# Side-chain replacements in a minibinder directed at Streptococcus Cas2

An aspartate stood out from the largely hydrophobic strand residues around it at the chosen site on Cas2, a CRISPR-associated endoribonuclease from Streptococcus. A helical minibinder of 77 residues was varied against this surface. All structures and binding changes described here were computational predictions, not experimental observations.

Target sequence: MVFFNLDDDEKEFARKKTKFCLVIYDIVSNKRRLKLAKLLEGYGVRVQRSCFELALEKLDFDCLVRELRTFYQAEEGDNIIIYLGHKEERIVFNPYASAELLEDILFF

Starting binder sequence: SMEEKMELFMSLARHLAEIFDEALRNPRGEADRERIYGSLLRLATTVAKYAFPEMSDEEAERLAREAIAQLLAELAQ

Computed backbone of the complex, before any changes:
């Protein structure tokens, strides 16, 4: 995100307000996979075929998680994994376990 | 740097292996184990392509298979 006419402290503060996250997924149904991709395009950028980079403020992030929870269908064998930057966190939806949150260092 | 990309890949692949480890050790049969492994492989291949965008699908799959084998063996210890 770019803030015109911001000084260095304001730019750092603005960056600290957003969560960088990486969403990867394996959705069995082609139709549902296309739906998920369209949903994620509303939040961020596709960087690979089943992989999106997102930079979201807390409210948008919470909205995304709720939408993914509603979208997820364990009985289909779907997997959706969100890796969070800066806090070593992840959120996992898979058919073999409940969604869970783990802290994780995701970046580079 | 190549070193940073490999560190990213292995970090993400390790988390994938951890997520799938118990299911792979307790499948409901051989066909079920194959489906679970297939999901892990597809996700790890996606992560390989993310870390190394120029890598071909075949190269990414080979890298993912090697990493999965190593990481699952480490978790079994």
């Amino acid at each position: 995100m770019v803030f015109f006419n911001l000084d260095d402290d304001e730019k750092e503060f603005a960056r600290k307000k957003t969560k960088f996250c990486l969403v990867i997924y394996d959705i069995v149904s082609n139709k549902r996979r296309l739906k998920l991709a369209k949903l994620l395009e509303g939040y961020g950028v596709r960087v690979q075929r089943s992989c999106f980079e997102l930079a979201l403020e807390k409210l948008d992030f919470d909205c995304l998680v709720r939408e993914l929870r509603t979208f997820y269908q364990a009985e289909e064998g779907d997997n959706i994994i969100i890796y969070l930057g800066h806090k070593e966190e992840r959120i996992v939806f898979n058919p073999y376990a409940s969604a869970e949150l783990l802290e994780d260092i995701l970046f580079f | 740097s190549m070193e940073e990309k490999m560190e990213l890949f292995m970090s993400l692949a390790r988390h994938l292996a951890e997520i799938f480890d118990e299911a792979l050790r307790n499948p409901r049969g051989e066909a079920d184990r194959e489906r679970i492994y297939g999901s892990l492989l597809r996700l790890a291949t996606t992560v390989a392509k993310y870390a190394f965008p120029e890598m071909s699908d075949e190269e990414a799959e080979r890298l993912a298979r090697e990493a999965i084998a190593q990481l699952l063996a480490e978790l079994a210890q």

The aspartate, target D26, initially accepted a hydrogen bond from S39 and formed a salt bridge with R42, both on binder helix 2. Further along that helix, L43, K49 and Y50 also met the target. Binder helix 1 lay against a patch that included target I24, I81, Y83, V92 and Y96. Each trial made one replacement in the reference, meaning the best design up to that point, and was ranked against it.

Trial 1. Next to the starting design, the S39T variant was predicted to bind the target far better. On helix 2, the serine's hydrogen bond to target D26 gave way to threonine packing against target D26 and N79, while binder L43 lost contact with N79. Threonine adds a methyl group to serine, and this plausibly filled a small gap beside the aspartate. The variant became the reference.

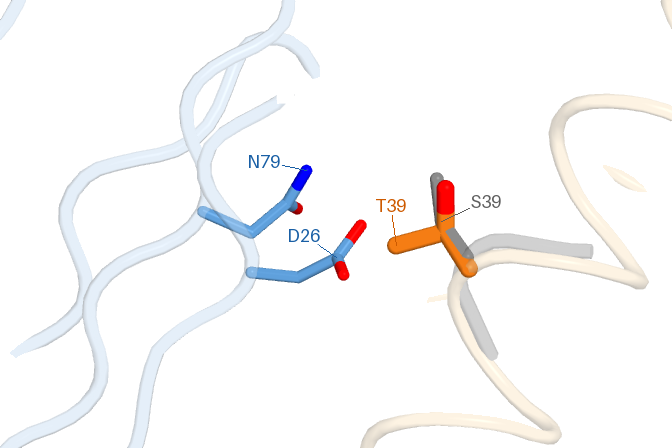
S39T beside target D26 and N79, with the old side chain in gray, the new one in orange and target residues in blue. Only one of the repeated predictions is pictured each time, with dashes for its possible hydrogen bonds; the text follows the consensus of the predictions, so the two can differ.

Trial 2. R42D greatly weakened predicted affinity and was not kept. The helix 2 arginine had rested against target D26 and formed a salt bridge with it, whereas the variant could not be placed on the target with confidence. Exchanging a long, positive side chain for a short, negative one probably turned an attraction into a repulsion.

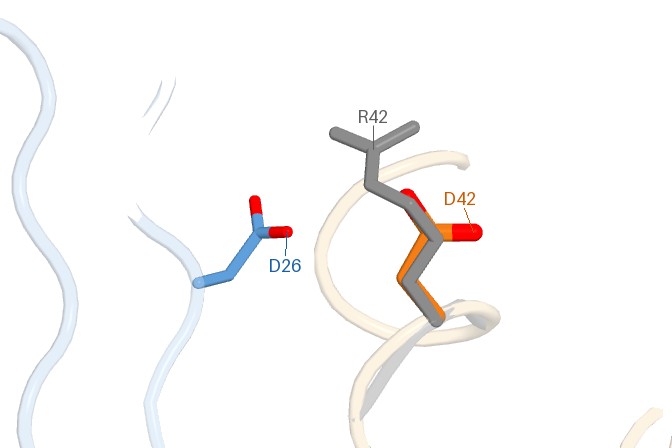
R42D laid onto the earlier design's pose, with target D26.

Trial 3. Incorporating Y50F was expected to reduce affinity sharply, and the reference stood. At this helix 2 position, phenylalanine preserved the tyrosine's packing against target L22, V47, C51 and E53, but could not hydrogen-bond to E53. Binder I19 gained a contact with target R90. Because the ring kept the same neighbours, the missing hydroxyl was the likeliest cause, perhaps leaving the glutamate partly covered without a polar partner.

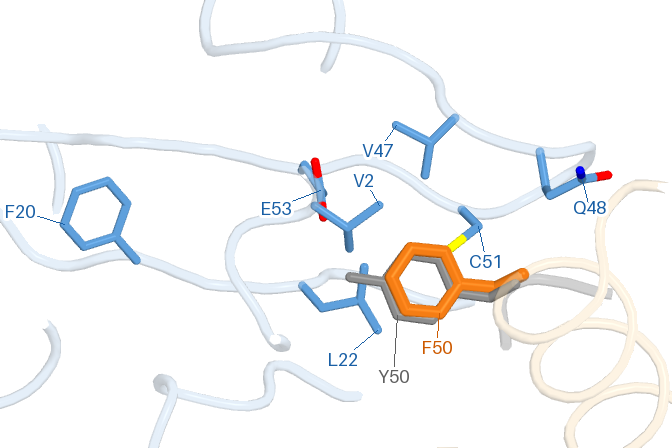
Y50F among target L22, V47, Q48, C51 and E53.

Trial 4. T46F appeared to hurt modelled binding severely and was set aside. The helix 2 threonine had only grazed target I24, R49, S50 and C51, and no reliable binding arrangement emerged with phenylalanine. Light contact need not imply spare room, and the aromatic ring may have been too large to fit between helix and target.

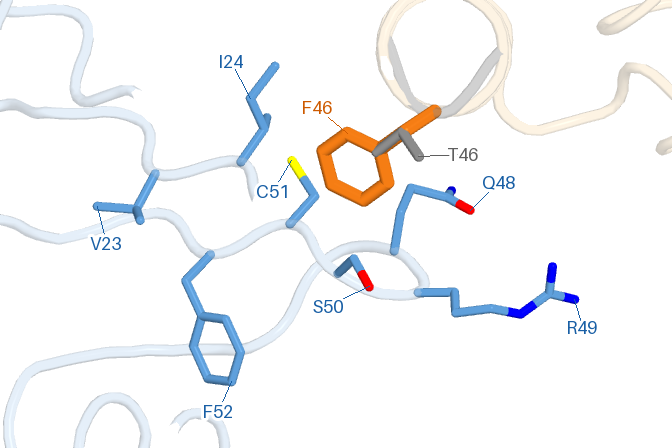
T46F superimposed on the earlier design's pose, near target I24, R49, S50 and C51.

Trial 5. H15S yielded a binder predicted to grip the target much less firmly than the reference did. The helix 1 histidine had lain against target Y83, K87 and R90 and hydrogen-bonded to the K87 backbone. With serine, the binder's placement became uncertain, presumably because so short a side chain could neither reach that backbone nor replace the ring's surface. Histidine was retained.

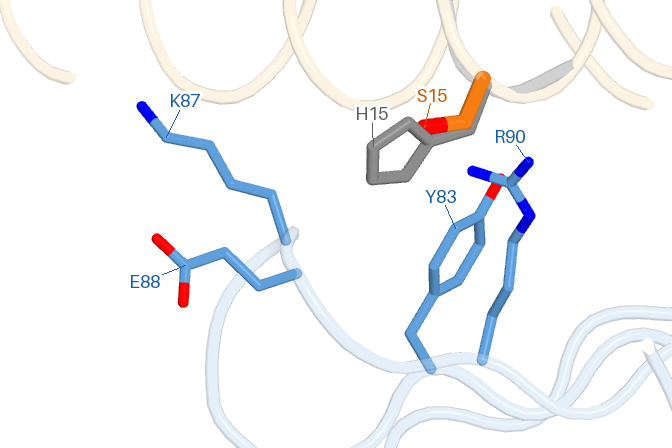
H15S laid onto the earlier design's pose, with target Y83, K87, E88 and R90.

Trial 6. Compared with the reference, the R35L variant was computed to bind far worse and was dropped. The arginine, on helix 2, had made a hydrogen bond to Y96 in a target loop, and the variant had no well-defined bound position. A leucine side chain cannot form that bond, which may have helped to hold this end of the helix.

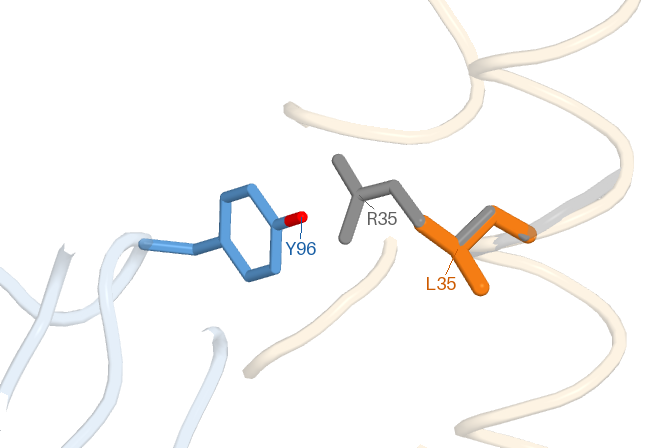
R35L overlaid on the earlier design's pose, beside target Y96.

Trial 7. T46Q markedly weakened predicted affinity, so threonine stayed. Where threonine had brushed target I24, R49, S50 and C51, glutamine left the complex without a dependable model. A flexible polar side chain had now fared as poorly as an aromatic one, suggesting that size mattered more than polarity at this point on helix 2.

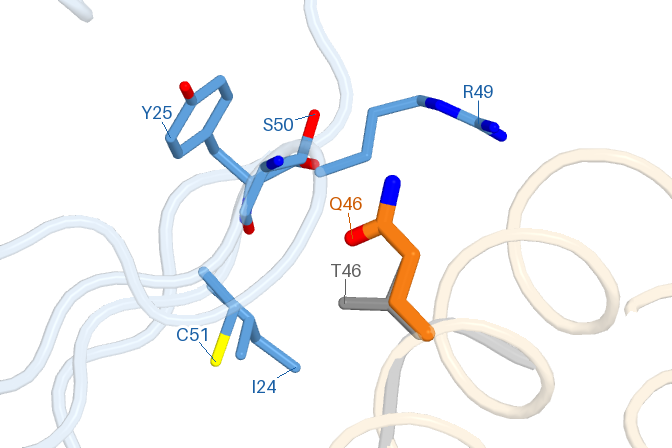
T46Q laid onto the earlier design's pose, with target I24, Y25, R49, S50 and C51.

Trial 8. Introducing Y50I was predicted to lower affinity substantially, and it was not adopted. The tyrosine had covered target L22, V47, C51 and E53 and hydrogen-bonded to the last of these, but the variant could not be positioned reliably. Isoleucine lacks both the hydroxyl and the flat ring, so it probably gave up packing as well as the polar link.

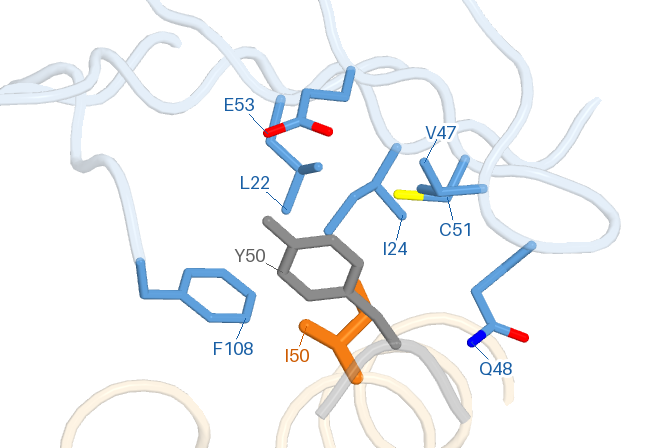
Y50I with target L22, I24, V47, C51 and E53.

Trial 9. H15W seemed to do great harm to computed binding, and the reference was unchanged. The histidine's packing against target Y83, K87 and R90 and its bond to the K87 backbone gave way to an uncertain arrangement. Tryptophan is also aromatic and can donate a hydrogen bond, but its larger ring system likely could not adopt the same geometry.

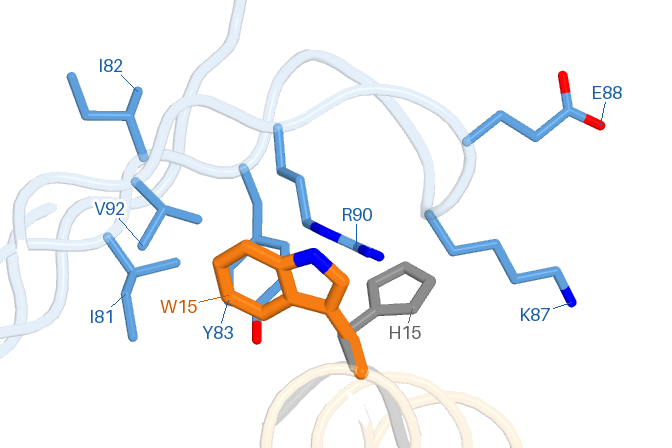
H15W superimposed on the earlier design's pose, near target I81, Y83, K87, R90 and V92.

Trial 10. L43A gave a binder expected to hold the target far less firmly than the reference, and it was discarded. The helix 2 leucine had sat on the target strand at I24, Y25 and D26, and no convincing complex was obtained with alanine. Trimming the side chain to a methyl group probably left a hollow in the hydrophobic part of the interface.

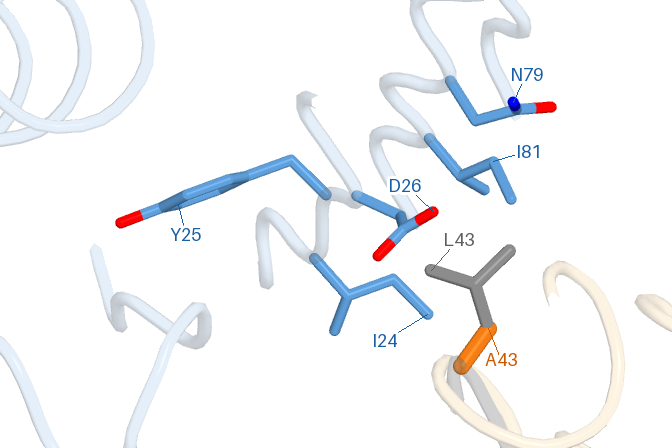
L43A laid onto the earlier design's pose, with target I24, Y25, D26, N79 and I81.

Trial 11. Next to the reference, the H15D variant was modelled as binding far worse and was not carried forward. Its position on the target was unresolved. Although the histidine's neighbours included the positively charged target K87 and R90, a negative charge did not compensate for its removal. The ring's fit against target Y83 and its bond to the K87 backbone apparently counted for more than charge pairing.

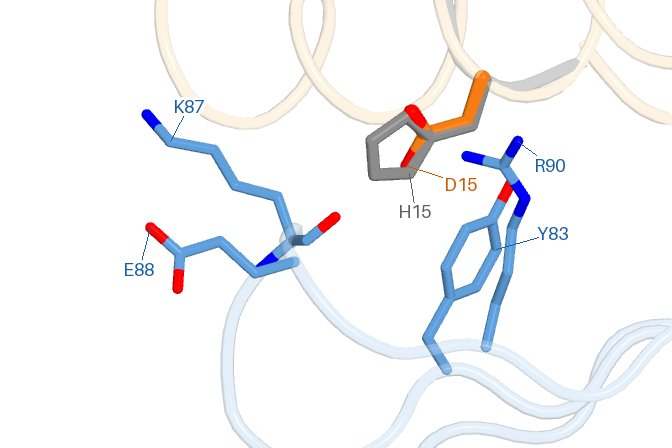
H15D overlaid on the earlier design's pose, with target Y83, K87, E88 and R90.

Trial 12. T39L strongly weakened computed affinity, and threonine was kept. Threonine had nestled against target D26 and N79, whereas the leucine variant lacked a trustworthy placement. Read alongside the first trial, this suggested that the polar niche had room for an extra methyl group but not for a larger, wholly nonpolar side chain.

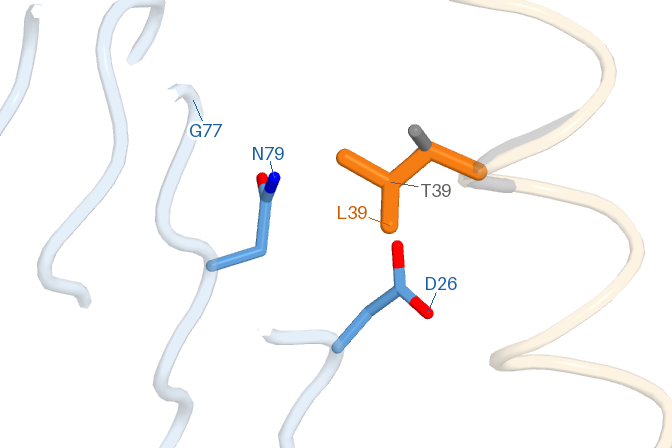
T39L laid onto the earlier design's pose, near target D26, G77 and N79.

Trial 13. Incorporating L16Q was predicted to boost affinity. The helix 1 leucine had packed against target I24, while glutamine instead hydrogen-bonded to target Y83. Binder T46 and V47 now packed against target I24, and binder I19 lost its contact with target I81. The gain may have come from giving the tyrosine a polar partner while helix 2 kept the isoleucine covered. This variant, carrying S39T and L16Q, became the reference.

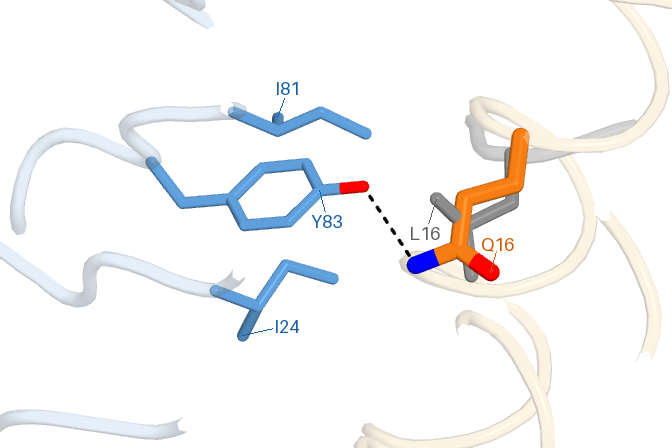
L16Q with target I24, I81 and Y83.

Trial 14. F20I appeared to hurt predicted binding badly and was rejected. The helix 1 phenylalanine had leaned on target Y96, and with isoleucine the binder's location was in doubt. Isoleucine is shorter and branches next to the backbone, so it may have lacked the reach to meet the target or crowded its own helix.

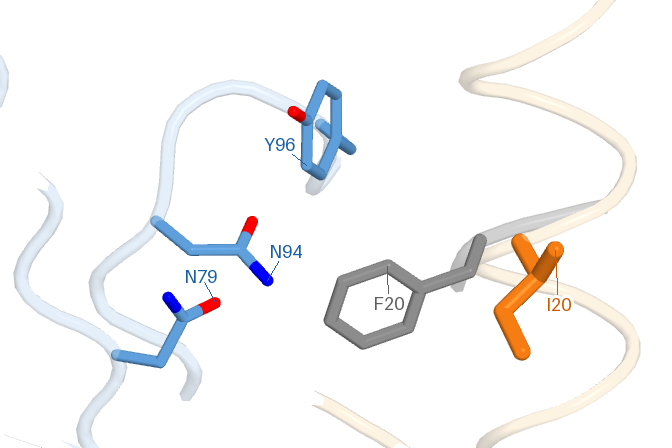
F20I superimposed on the earlier design's pose, with target N79, N94 and Y96.

Trial 15. S11V yielded a binder computed to grip the target about as firmly as the reference. The helix 1 serine had made only glancing contact with target R90, and valine made no persistent contact with the target. The position seemed to lie at the margin of the interface, where neither side chain contributed much. Serine was retained.

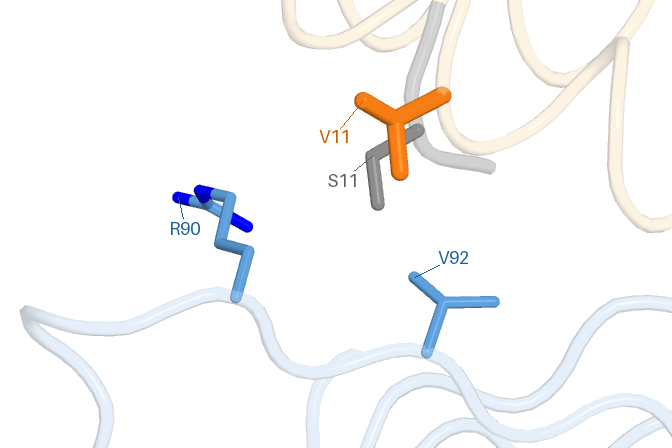
S11V near target R90 and V92.

Trial 16. Relative to the reference, the Y50L variant was predicted to bind far worse and was not kept. The binder adopted a different pose, in which leucine touched target K35 instead of the tyrosine's partners, target L22, V47, C51 and E53. Like phenylalanine and isoleucine, leucine offered no hydrogen bond to E53, and the shift suggested that tyrosine helped to set the binder's position.

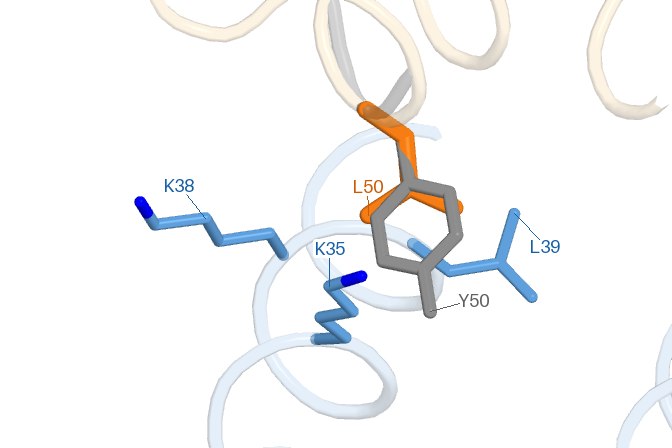
Y50L with the old binder laid onto the new pose, near target K35, K38 and L39.

Trial 17. L43Y weakened modelled affinity by a wide margin, leaving the reference in place. Leucine had fitted against target I24, Y25 and D26, but no credible bound arrangement was found for tyrosine. With alanine also disfavored, the site appeared to need a medium-sized hydrophobic side chain, large enough to fill the space without forcing the surfaces apart.

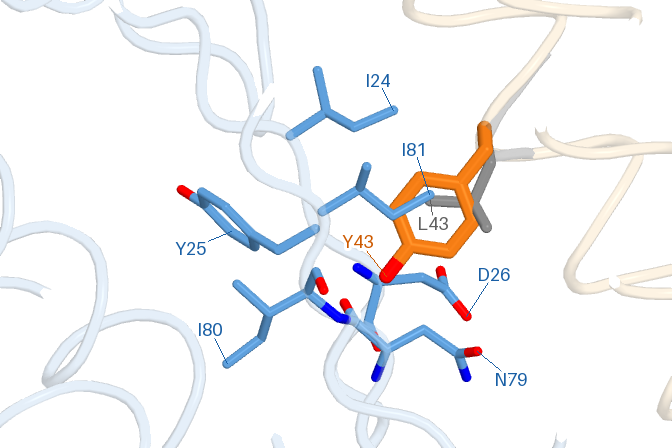
L43Y laid onto the earlier design's pose, with target I24, Y25, D26, N79 and I81.

Trial 18. Introducing F20R was expected to leave affinity about the same. Phenylalanine packing against target Y96 was exchanged for an arginine hydrogen bond to target N79. Binder Q16 and L43 gained contact with target I81, while binder V47 lost contact with target I24. These changes plausibly offset one another, with arginine long enough to find another partner where isoleucine had not been. The reference kept phenylalanine.

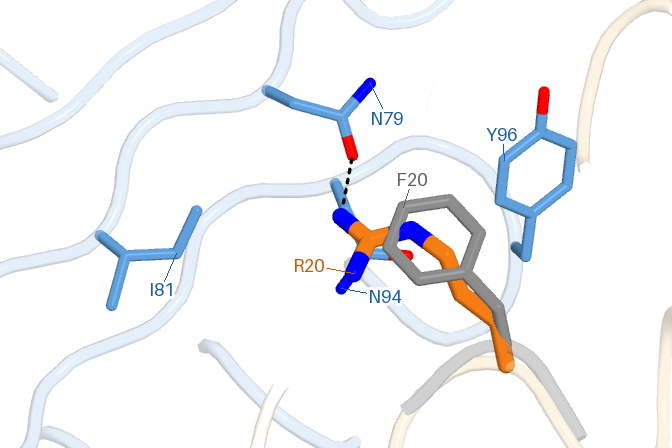
F20R with target N79, I81, N94 and Y96.

Trial 19. D57E seemed roughly neutral for predicted binding and was not adopted. Aspartate and glutamate at this helix 3 position each formed a salt bridge with R49 in a target loop. The charge was conserved, and the flexible arginine presumably accommodated the extra methylene group.

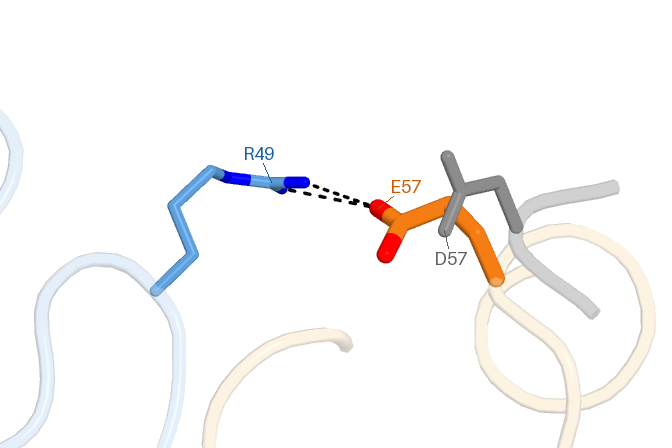
D57E beside target R49.

The best design overall was the variant from trial 13, which carried S39T and L16Q. It was predicted to bind far better than the starting design, and its interface was modelled with confidence.

Final binder sequence: SMEEKMELFMSLARHQAEIFDEALRNPRGEADRERIYGTLLRLATTVAKYAFPEMSDEEAERLAREAIAQLLAELAQ

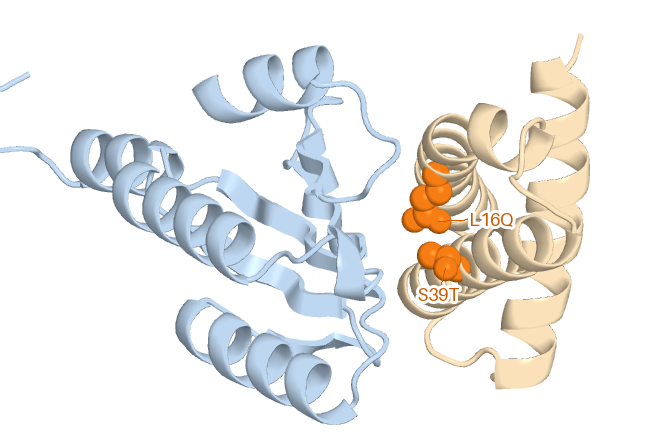
The whole final complex, with the target in pale blue, the binder in pale orange and the side chains that differ from the start, T39 and Q16, as orange spheres.

Taken together, the predictions favored a closely fitted helix 2. Around target D26, they preferred a compact threonine at binder position 39, a salt-bridging arginine at 42 and a medium-sized hydrophobic leucine at 43. Binder position 46 called for a small side chain such as threonine, which joined binder V47 in covering target I24. At binder position 50 they favored tyrosine, with its ring against target L22, V47 and C51 and its hydroxyl available to target E53. Arginine was also preferred to leucine at binder position 35, although its bond to target Y96 was not among the final contacts. Binder K49 met target Q48 but was never varied, and either acidic residue at binder position 57 paired with target R49.

On helix 1, the predictions favored histidine at 15 and glutamine at 16, both hydrogen-bonded to target Y83 in the final model. The unvaried binder residues L12, I19 and A23 supplied nonpolar contact with target Y83, V92 and Y96, respectively. Binder position 20 accepted phenylalanine or arginine, both with considerable reach, and position 11 accepted serine or valine. The binder changes to avoid, by these predictions, were an acidic residue facing target D26, leucine at 39, added bulk at 46, a much smaller or larger side chain at 43, isoleucine at 20, and loss of the combined ring packing and hydrogen bonding at 15 or 50.